# Tuning a nanobody against inosine-5'-monophosphate dehydrogenase

The target is inosine-5'-monophosphate dehydrogenase from Eubacteriales.

Target sequence: MKIRDIMHYEVVMLNPEDTVKKALDLMNEKKINGAPVVDKYRKLQGIVVKADIYRFLIEEGHYDTYPISNIMTKSVVTADIDEDIVDAAQKIIENNIEAIPILEDKKVVGLLSMENIIEHFIELNKRR

Starting nanobody, numbered sequentially along the chain: EVQLVESGGGLVQAGGSLRLSCVASGITHDLNVVAWYRQPPGNERDWVATILFSYEIYADSVKGRFTVSRDNAKNTLYLQMNSLEPEDTATYYCWDYLEQIWGQGTLVTVSS

Folding the sequences together gives this model.
Amino acid sequence: MKIRDIMHYEVVMLNPEDTVKKALDLMNEKKINGAPVVDKYRKLQGIVVKADIYRFLIEEGHYDTYPISNIMTKSVVTADIDEDIVDAAQKIIENNIEAIPILEDKKVVGLLSMENIIEHFIELNKRR
Amino acid sequence: EVQLVESGGGLVQAGGSLRLSCVASGITHDLNVVAWYRQPPGNERDWVATILFSYEIYADSVKGRFTVSRDNAKNTLYLQMNSLEPEDTATYYCWDYLEQIWGQGTLVTVSS
């Protein structure tokens, strides 16, 4: 079963120059825990998650006016939209991450979480 | 080649417990994506429980009563079934996602 079969294409994306405040506000508004950071061509630059934002803000001298490029993870594990969802799950677990950016033709098209994969397994099992 | 063999089925009274085993032979991978299904007499196969790496997921009908587990050193998947009900009567099958294969099944009969 391929990632394209379960993924929602409506993903929130951030730019490296967005502030920590904007990123956190957007994540709270959209009820999401993380977002890919992309350039103007939707090429992946990094990923930001709420845990990293909170960890950043509790340190002295760190403010929510800083750009997210200061806190984003730049070495990002990704998956192609045509990969099997189990391979994506394995990448999430083995890399101890919460979600994985999904690429189609080298552009970010979504973000896949373990919760999304589990929800899909529950839905699929209703039909077997 | 690759085979899954279930065992541990039998006759048990309502309220009882039973532990099923599924031994995988010929596999070259850990049992990271594996499941239990059951087929009640005269009905279609229903999902019971899945191991997805470190996650365990259960059908609503068995939550709190059944526990799935595994021992990768023995290539064995387990299903602990507690508080059994007559509606749990079925042939139980294990399934491996990576090999896309089913076991042959083991019959569980729960009498009232």
């Amino acid at each position: 079963m391929k990632i394209r079969d379960i993924m929602h294409y409506e993903v929130v994306m951030l730019n490296p120059e967005d502030t920590v405040k904007k990123a956190l506000d957007l994540m709270n508004e959209k009820k999401i825990n993380g977002a890919p950071v992309v350039d103007k061509y939707r090429k992946l630059q990094g990923i930001v998650v709420k845990a990293d934002i909170y960890r950043f803000l509790i340190e002295e001298g760190h403010y929510d006016t800083y750009p997210i490029s200061n806190i984003m993870t730049k070495s990002v594990v990704t998956a192609d939209i045509d990969e099997d969802i189990v391979d994506a799950a394995q990448k999430i677990i083995e890399n101890n991450i919460e979600a994985i950016p999904i690429l189609e033709d080298k552009k970010v098209v979504g973000l896949l979480s373990m919760e999304n994969i589990i929800e899909h397994f529950i839905e699929l099992n209703k039909r077997r | 080649e690759v085979q899954l063999v279930e065992s541990g089925g039998g006759l048990v009274q309502a309220g009882g417990s039973l532990r099923l085993s599924c031994v995988a032979s010929g596999i070259t991978h850990d049992l990271n994506v594996v499941a239990w299904y059951r087929q009640p007499p005269g009905n279609e196969r229903d999902w019971v429980a899945t191991i997805l790496f470190s996650y365990e997921i259960y059908a609503d009908s068995v939550k709190g009563r059944f526990t799935v587990s595994r021992d990768n050193a023995k290539n064995t998947l387990y299903l602990q079934m507690n508080s059994l009900e007559p509606e749990d009567t079925a042939t139980y099958y294990c399934w491996d996602y990576l090999e896309q294969i089913w076991g042959q099944g083991t019959l569980v009969t729960v009498s009232s």

Every structure and effect on binding here comes from computation, not experiment.

## Round 1

Introduced into the starting design, our first reference, Leu52Arg and Tyr55Arg produce a large loss in predicted binding. In the reference, these CDR2 residues cover hydrophobic target surface: Leu52 meets Phe121, and Tyr55 meets Ile93, Met114 and Ile118. The variant cannot be placed reliably, plausibly because burying two positive charges there is costly.

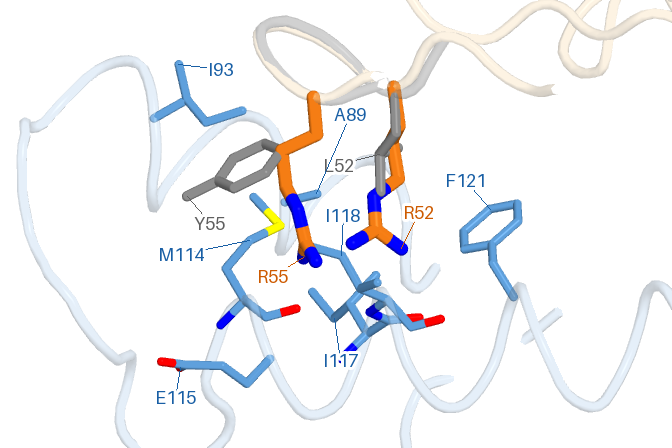
Leu52Arg and Tyr55Arg overlaid on the reference pose, with old side chains gray, new ones orange, and target residues, including Met114, Ile118 and Phe121, blue. Throughout, dashed lines are the polar contacts of just the one model drawn; a bond that most other predictions lack is treated as absent in the text.

## Round 2

For Phe53Met with Ile57Val, the affinity prediction is sharply down. Phe53 normally rests against the target's Val86, Ala89, Gln90 and Ile93, and Ile57 against its Ile118. No dependable pose emerges although both replacements are nonpolar, suggesting that shape and size matter too.

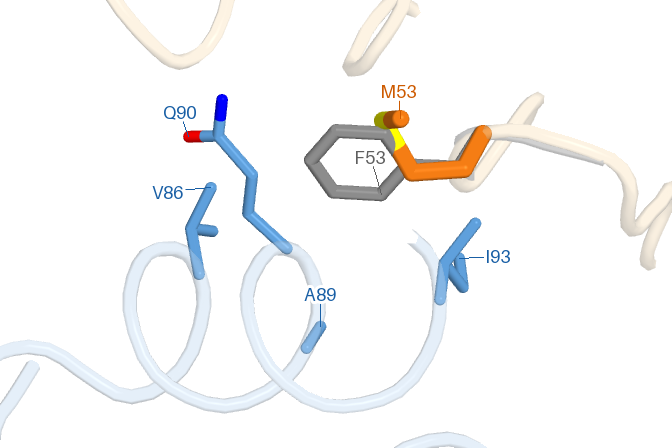
Phe53Met overlaid on the reference pose, beside target Val86, Ala89, Gln90 and Ile93.

## Round 3

Modeled here are Thr50Asn and Leu52Thr, which appear to impair binding severely. In the reference, Thr50 grazes target Asn125 and Leu52 leans on target Phe121. The variant's placement is uncertain. A smaller, more polar residue at 52 may suit that ring poorly, but either substitution could be responsible.

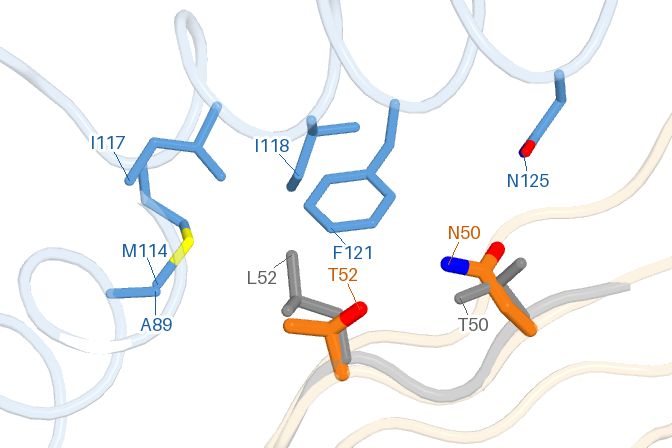
Leu52Thr and Thr50Asn superimposed on the reference pose, near target Ile118, Phe121 and Asn125.

## Round 4

Predicted binding with Tyr55Leu and Leu98Glu worsens. The first removes a ring from the target's Ile93, Met114 and Ile118, while the second puts a charge where Leu98 brushes target Val86. Either could weaken hydrophobic packing, though there is no trustworthy pose to check.

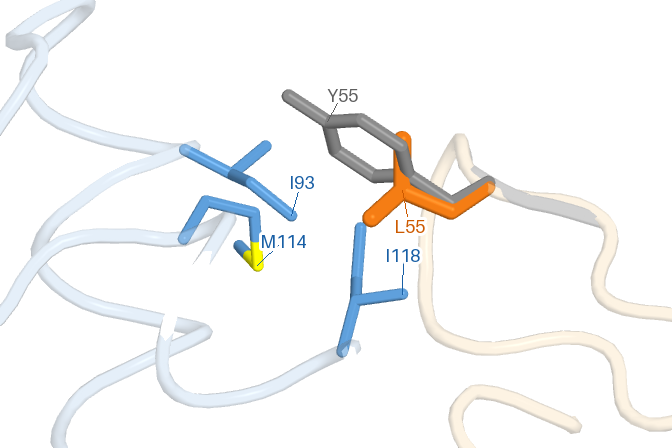
Tyr55Leu overlaid on the reference pose, with target Ile93, Met114 and Ile118.

## Round 5

As I read the prediction, Ile57Phe is a loss for binding. Ile57 sits against target Ile118, whereas the phenylalanine variant finds no convincing placement. A rigid ring may be too bulky here. The starting design remains the reference.

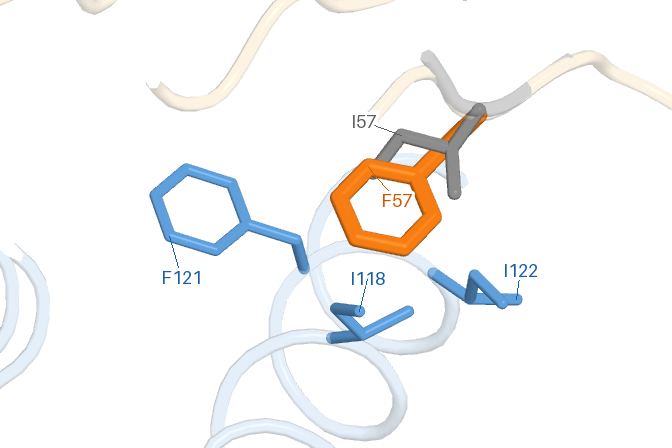
Ile57Phe superimposed on the reference pose, near target Ile118, Phe121 and Ile122.

## Round 6

Introduced into the reference, Ile57Leu and Leu98Tyr produce a gain in predicted binding. Leu57 keeps the contact with target Ile118, and Tyr98 in CDR3 settles against target Val86, which leucine only skimmed. The binder's Leu52 also reaches target Met114.

Better coverage of Val86 is a plausible explanation, but the two effects cannot be separated. Both substitutions carry forward.

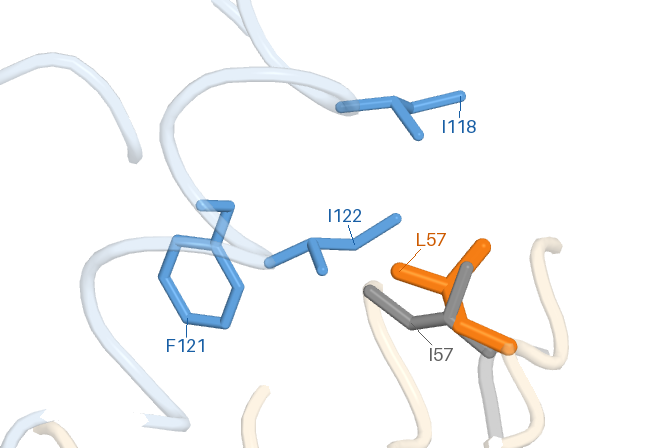
Ile57Leu beside target Ile118, Phe121 and Ile122.

## Round 7

For Ser54Gln with Trp95Asp, computed affinity is essentially flat. Either residue at 54 just grazes target Ile93, and neither the current reference's Trp95 nor its replacement holds a steady contact.

The binder's Tyr37 loses its hydrogen bond to target Asn125 and its contact with Arg128, while Tyr55 leaves target Ile93. Why these losses cost so little is unclear. Neither substitution is kept.

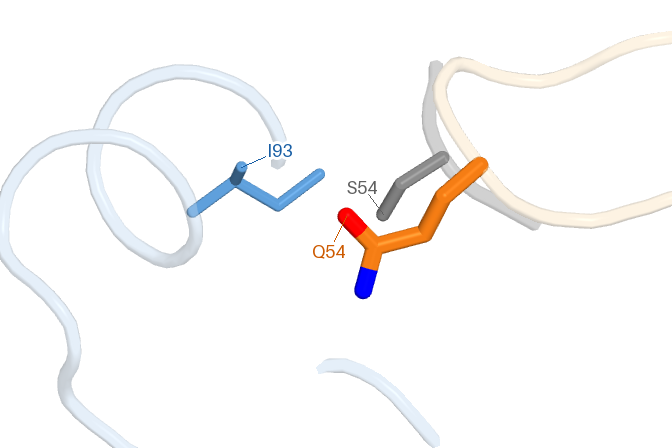
Ser54Gln next to target Ile93.

## Round 8

This model adds His29Tyr and Glu56Met, which appear to leave binding about the same. Neither position engages the target consistently, before or after, which probably explains the tolerance for such different chemistry. The reference stands.

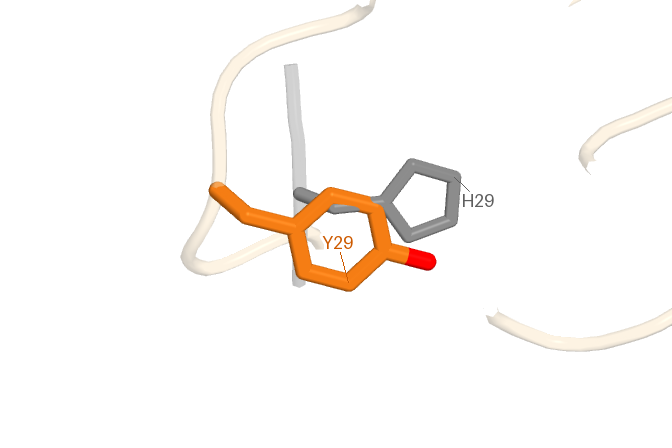
His29Tyr, with no target residue close enough to show.

## Round 9

Binding with Leu52Val and Phe53Lys is predicted to worsen. Val52 keeps target Met114 but trades Phe121 for Ile118. Lys53 retains target Gln90 and Ile93 but gives up Val86 and Ala89, as might be expected when a charged chain replaces a broad nonpolar ring.

Elsewhere, Tyr55 gains a hydrogen bond to target Glu115, and target Asn125 swaps the binder's Trp47 and Thr50 for Trp95 and Trp102. These new contacts apparently fail to compensate, and the pair is dropped.

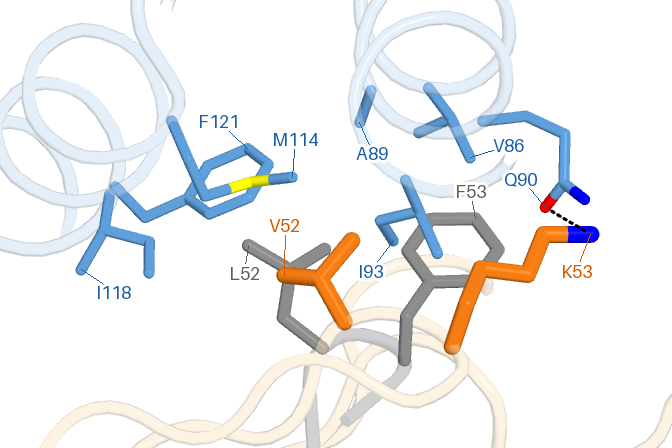
Phe53Lys and Leu52Val among target residues including Val86, Ile93, Met114 and Phe121.

## Round 10

Added to the reference, Gln100Asp yields a gain in computed binding. Gln100 has no steady partner, but Asp100 forms a salt bridge with target Arg128, and the binder's Trp47 picks up target Lys126. Pairing opposite charges likely drives the gain by putting an idle CDR3 position to work. Asp100 joins the reference.

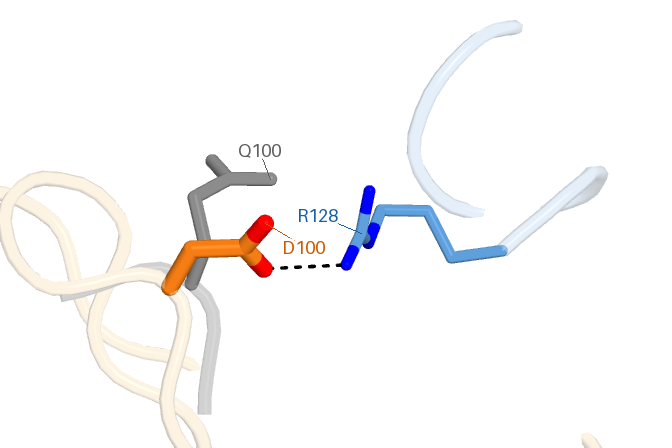
Gln100Asp beside target Arg128.

## Round 11

With Tyr55Met, predicted affinity goes down. Methionine still reaches the target's Ile93 and Met114 but misses Ile118, suggesting that the ring spans this patch better. The binder's Tyr37 and Trp47 also lose target Arg128 and Lys126, respectively, and target Ala89 passes from Phe53 to Leu52. Tyr55 stays.

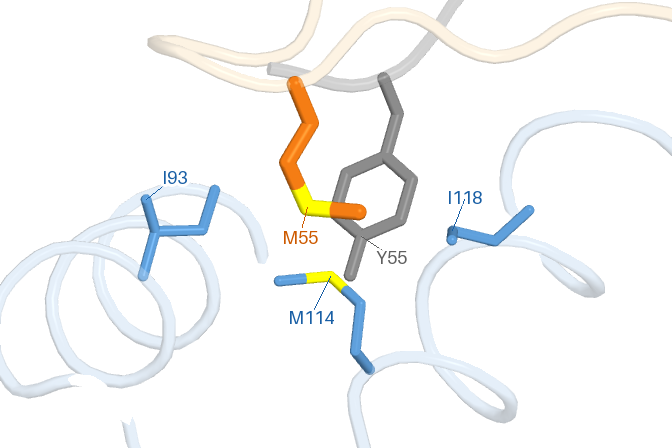
Tyr55Met with target Ile93, Met114 and Ile118.

## Round 12

Modeled together, Val33Ala and Leu57Ile appear to enhance binding. Ala33 in CDR1 keeps valine's contacts with target Val86 and Phe121, and the restored Ile57 touches target Ile122 as well as Ile118. Thr50 also gains target Ile122, and Leu52 gains target Val86 and Ile118, although Tyr37 loses a hydrogen bond to target Asn125.

A smaller residue at 33 may let its neighbors settle closer, or isoleucine's branching may fit better. Both substitutions enter the reference.

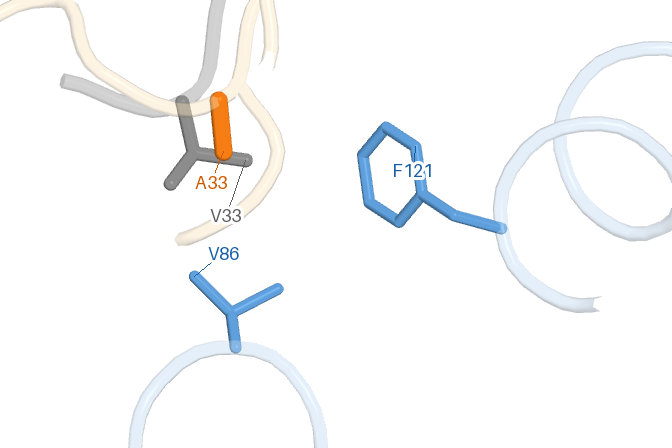
Val33Ala facing target Val86 and Phe121.

## Round 13

The way I see it, Tyr97Leu is a major predicted loss for binding. Tyr97 hydrogen-bonds to the target's Asp84 and Met1 backbone while nestling against Asp84, Val86, Phe121 and Leu124. Leucine offers neither the hydroxyl nor the ring, which probably explains why no reliable pose is found. Tyr97 is retained.

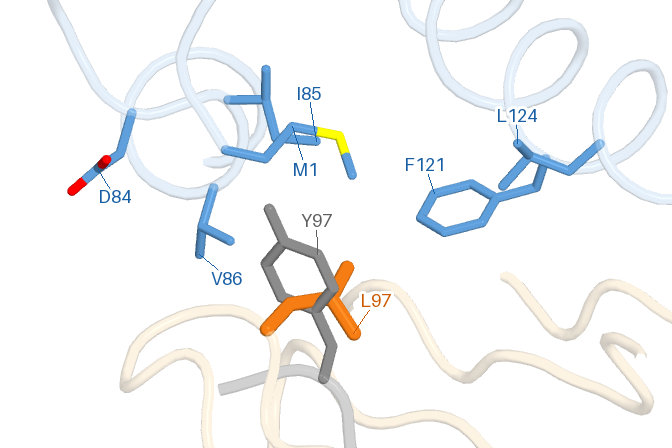
Tyr97Leu amid target residues including Met1, Asp84, Val86, Phe121 and Leu124.

## Round 14

Placed in the reference, Phe53Met and Tyr98Leu cause a steep drop in predicted binding. Met53 holds target Gln90 and Ile93 but loses Val86 and Ala89. Leu98 keeps neither tyrosine's contact with target Val86 nor its hydrogen bond to Asp87.

Leu52 also slips off target Val86, and Trp95 off target Phe121. Uncovering Val86 from several sides may be the main cost. Neither substitution carries forward.

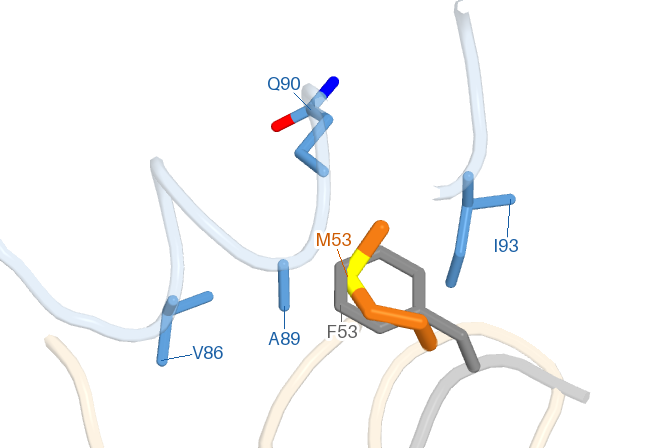
Phe53Met with target Val86, Ala89, Gln90 and Ile93.

## Round 15

For Ala33Gly with Thr50Val, computed affinity falls heavily, and the pose is unresolved. Glycine removes the methyl group touching target Val86 and Phe121 and may loosen the loop. Valine resembles Thr50, which lies against target Phe121 and Ile122, but lacks a hydroxyl to hydrogen-bond with Asn125. Either loss could matter, and the reference is unchanged.

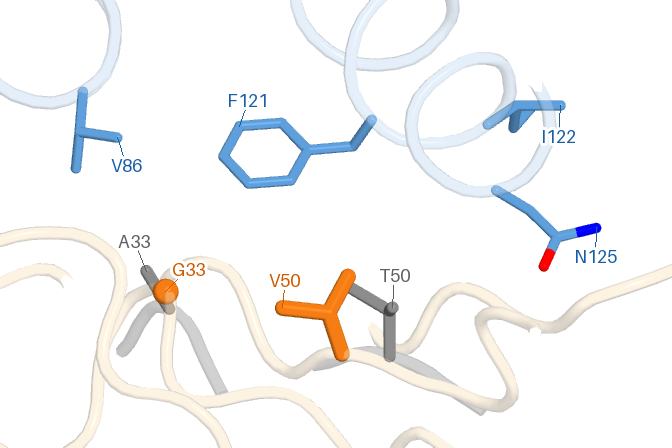
Thr50Val and Ala33Gly near target Val86, Phe121, Ile122 and Asn125.

## Round 16

Modeled in this case are Ile57Leu and Tyr98Leu, which appear to impair binding. Leu57 keeps target Ile118 but loses Ile122, while Leu98 only skims target Val86 and forfeits the hydrogen bond to Asp87. The binder's Ala33, Thr50 and Leu52 lose target Phe121, Ile122 and Val86, respectively.

Leu57 also featured in round 6's gain, which points toward Tyr98 as the useful partner there without proving it. This pair is discarded.

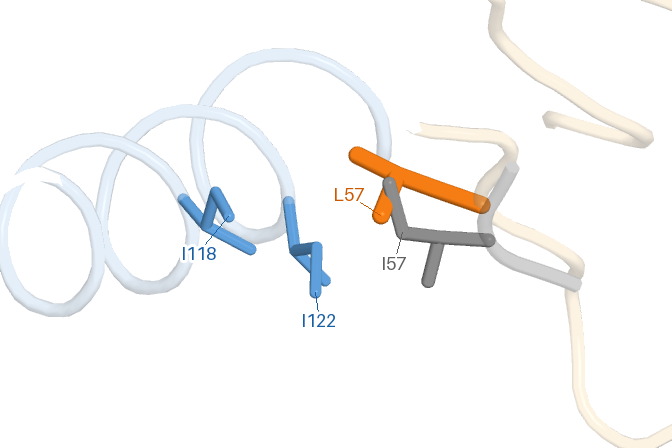
Ile57Leu beside target Ile118 and Ile122.

## What this target wants from a binder

The best design is the reference from round 12, which differs from the start by Val33Ala, Leu98Tyr and Gln100Asp. Its predicted binding is far better than the starting design's, with moderate confidence in the modeled interface.

Final sequence: EVQLVESGGGLVQAGGSLRLSCVASGITHDLNAVAWYRQPPGNERDWVATILFSYEIYADSVKGRFTVSRDNAKNTLYLQMNSLEPEDTATYYCWDYYEDIWGQGTLVTVSS

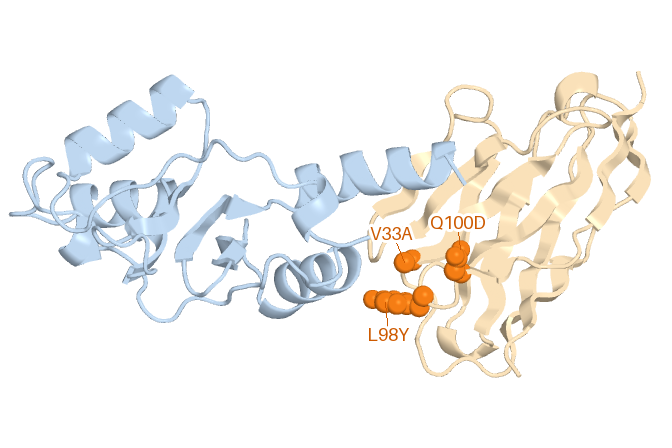
The final complex, with the target pale blue, the binder pale orange, and side chains changed from the start as orange spheres.

The predictions favor close hydrophobic coverage of the target's helical surface around Val86, Ile118 and Phe121. On the binder, that means leucine at 52, aromatic rings at 53 and 55, and isoleucine at 57 together with a small alanine at 33.

They also favor polar partners around that patch. Tyr97 combines packing with hydrogen bonds to target Met1 and Asp84, Tyr98 reaches target Asp87, Thr50 bonds to target Asn125, and an acidic residue at 100 pairs with target Arg128. The framework's Tyr37 and Trp47 add support around target Asn125.

The clearest things to avoid, each modeled alone, are Ile57Phe, Tyr55Met and especially Tyr97Leu. Paired substitutions also argue, less directly, against positive charges at 52, 53 or 55, removing the rings at 53 or 98, and combining glycine at 33 with valine at 50.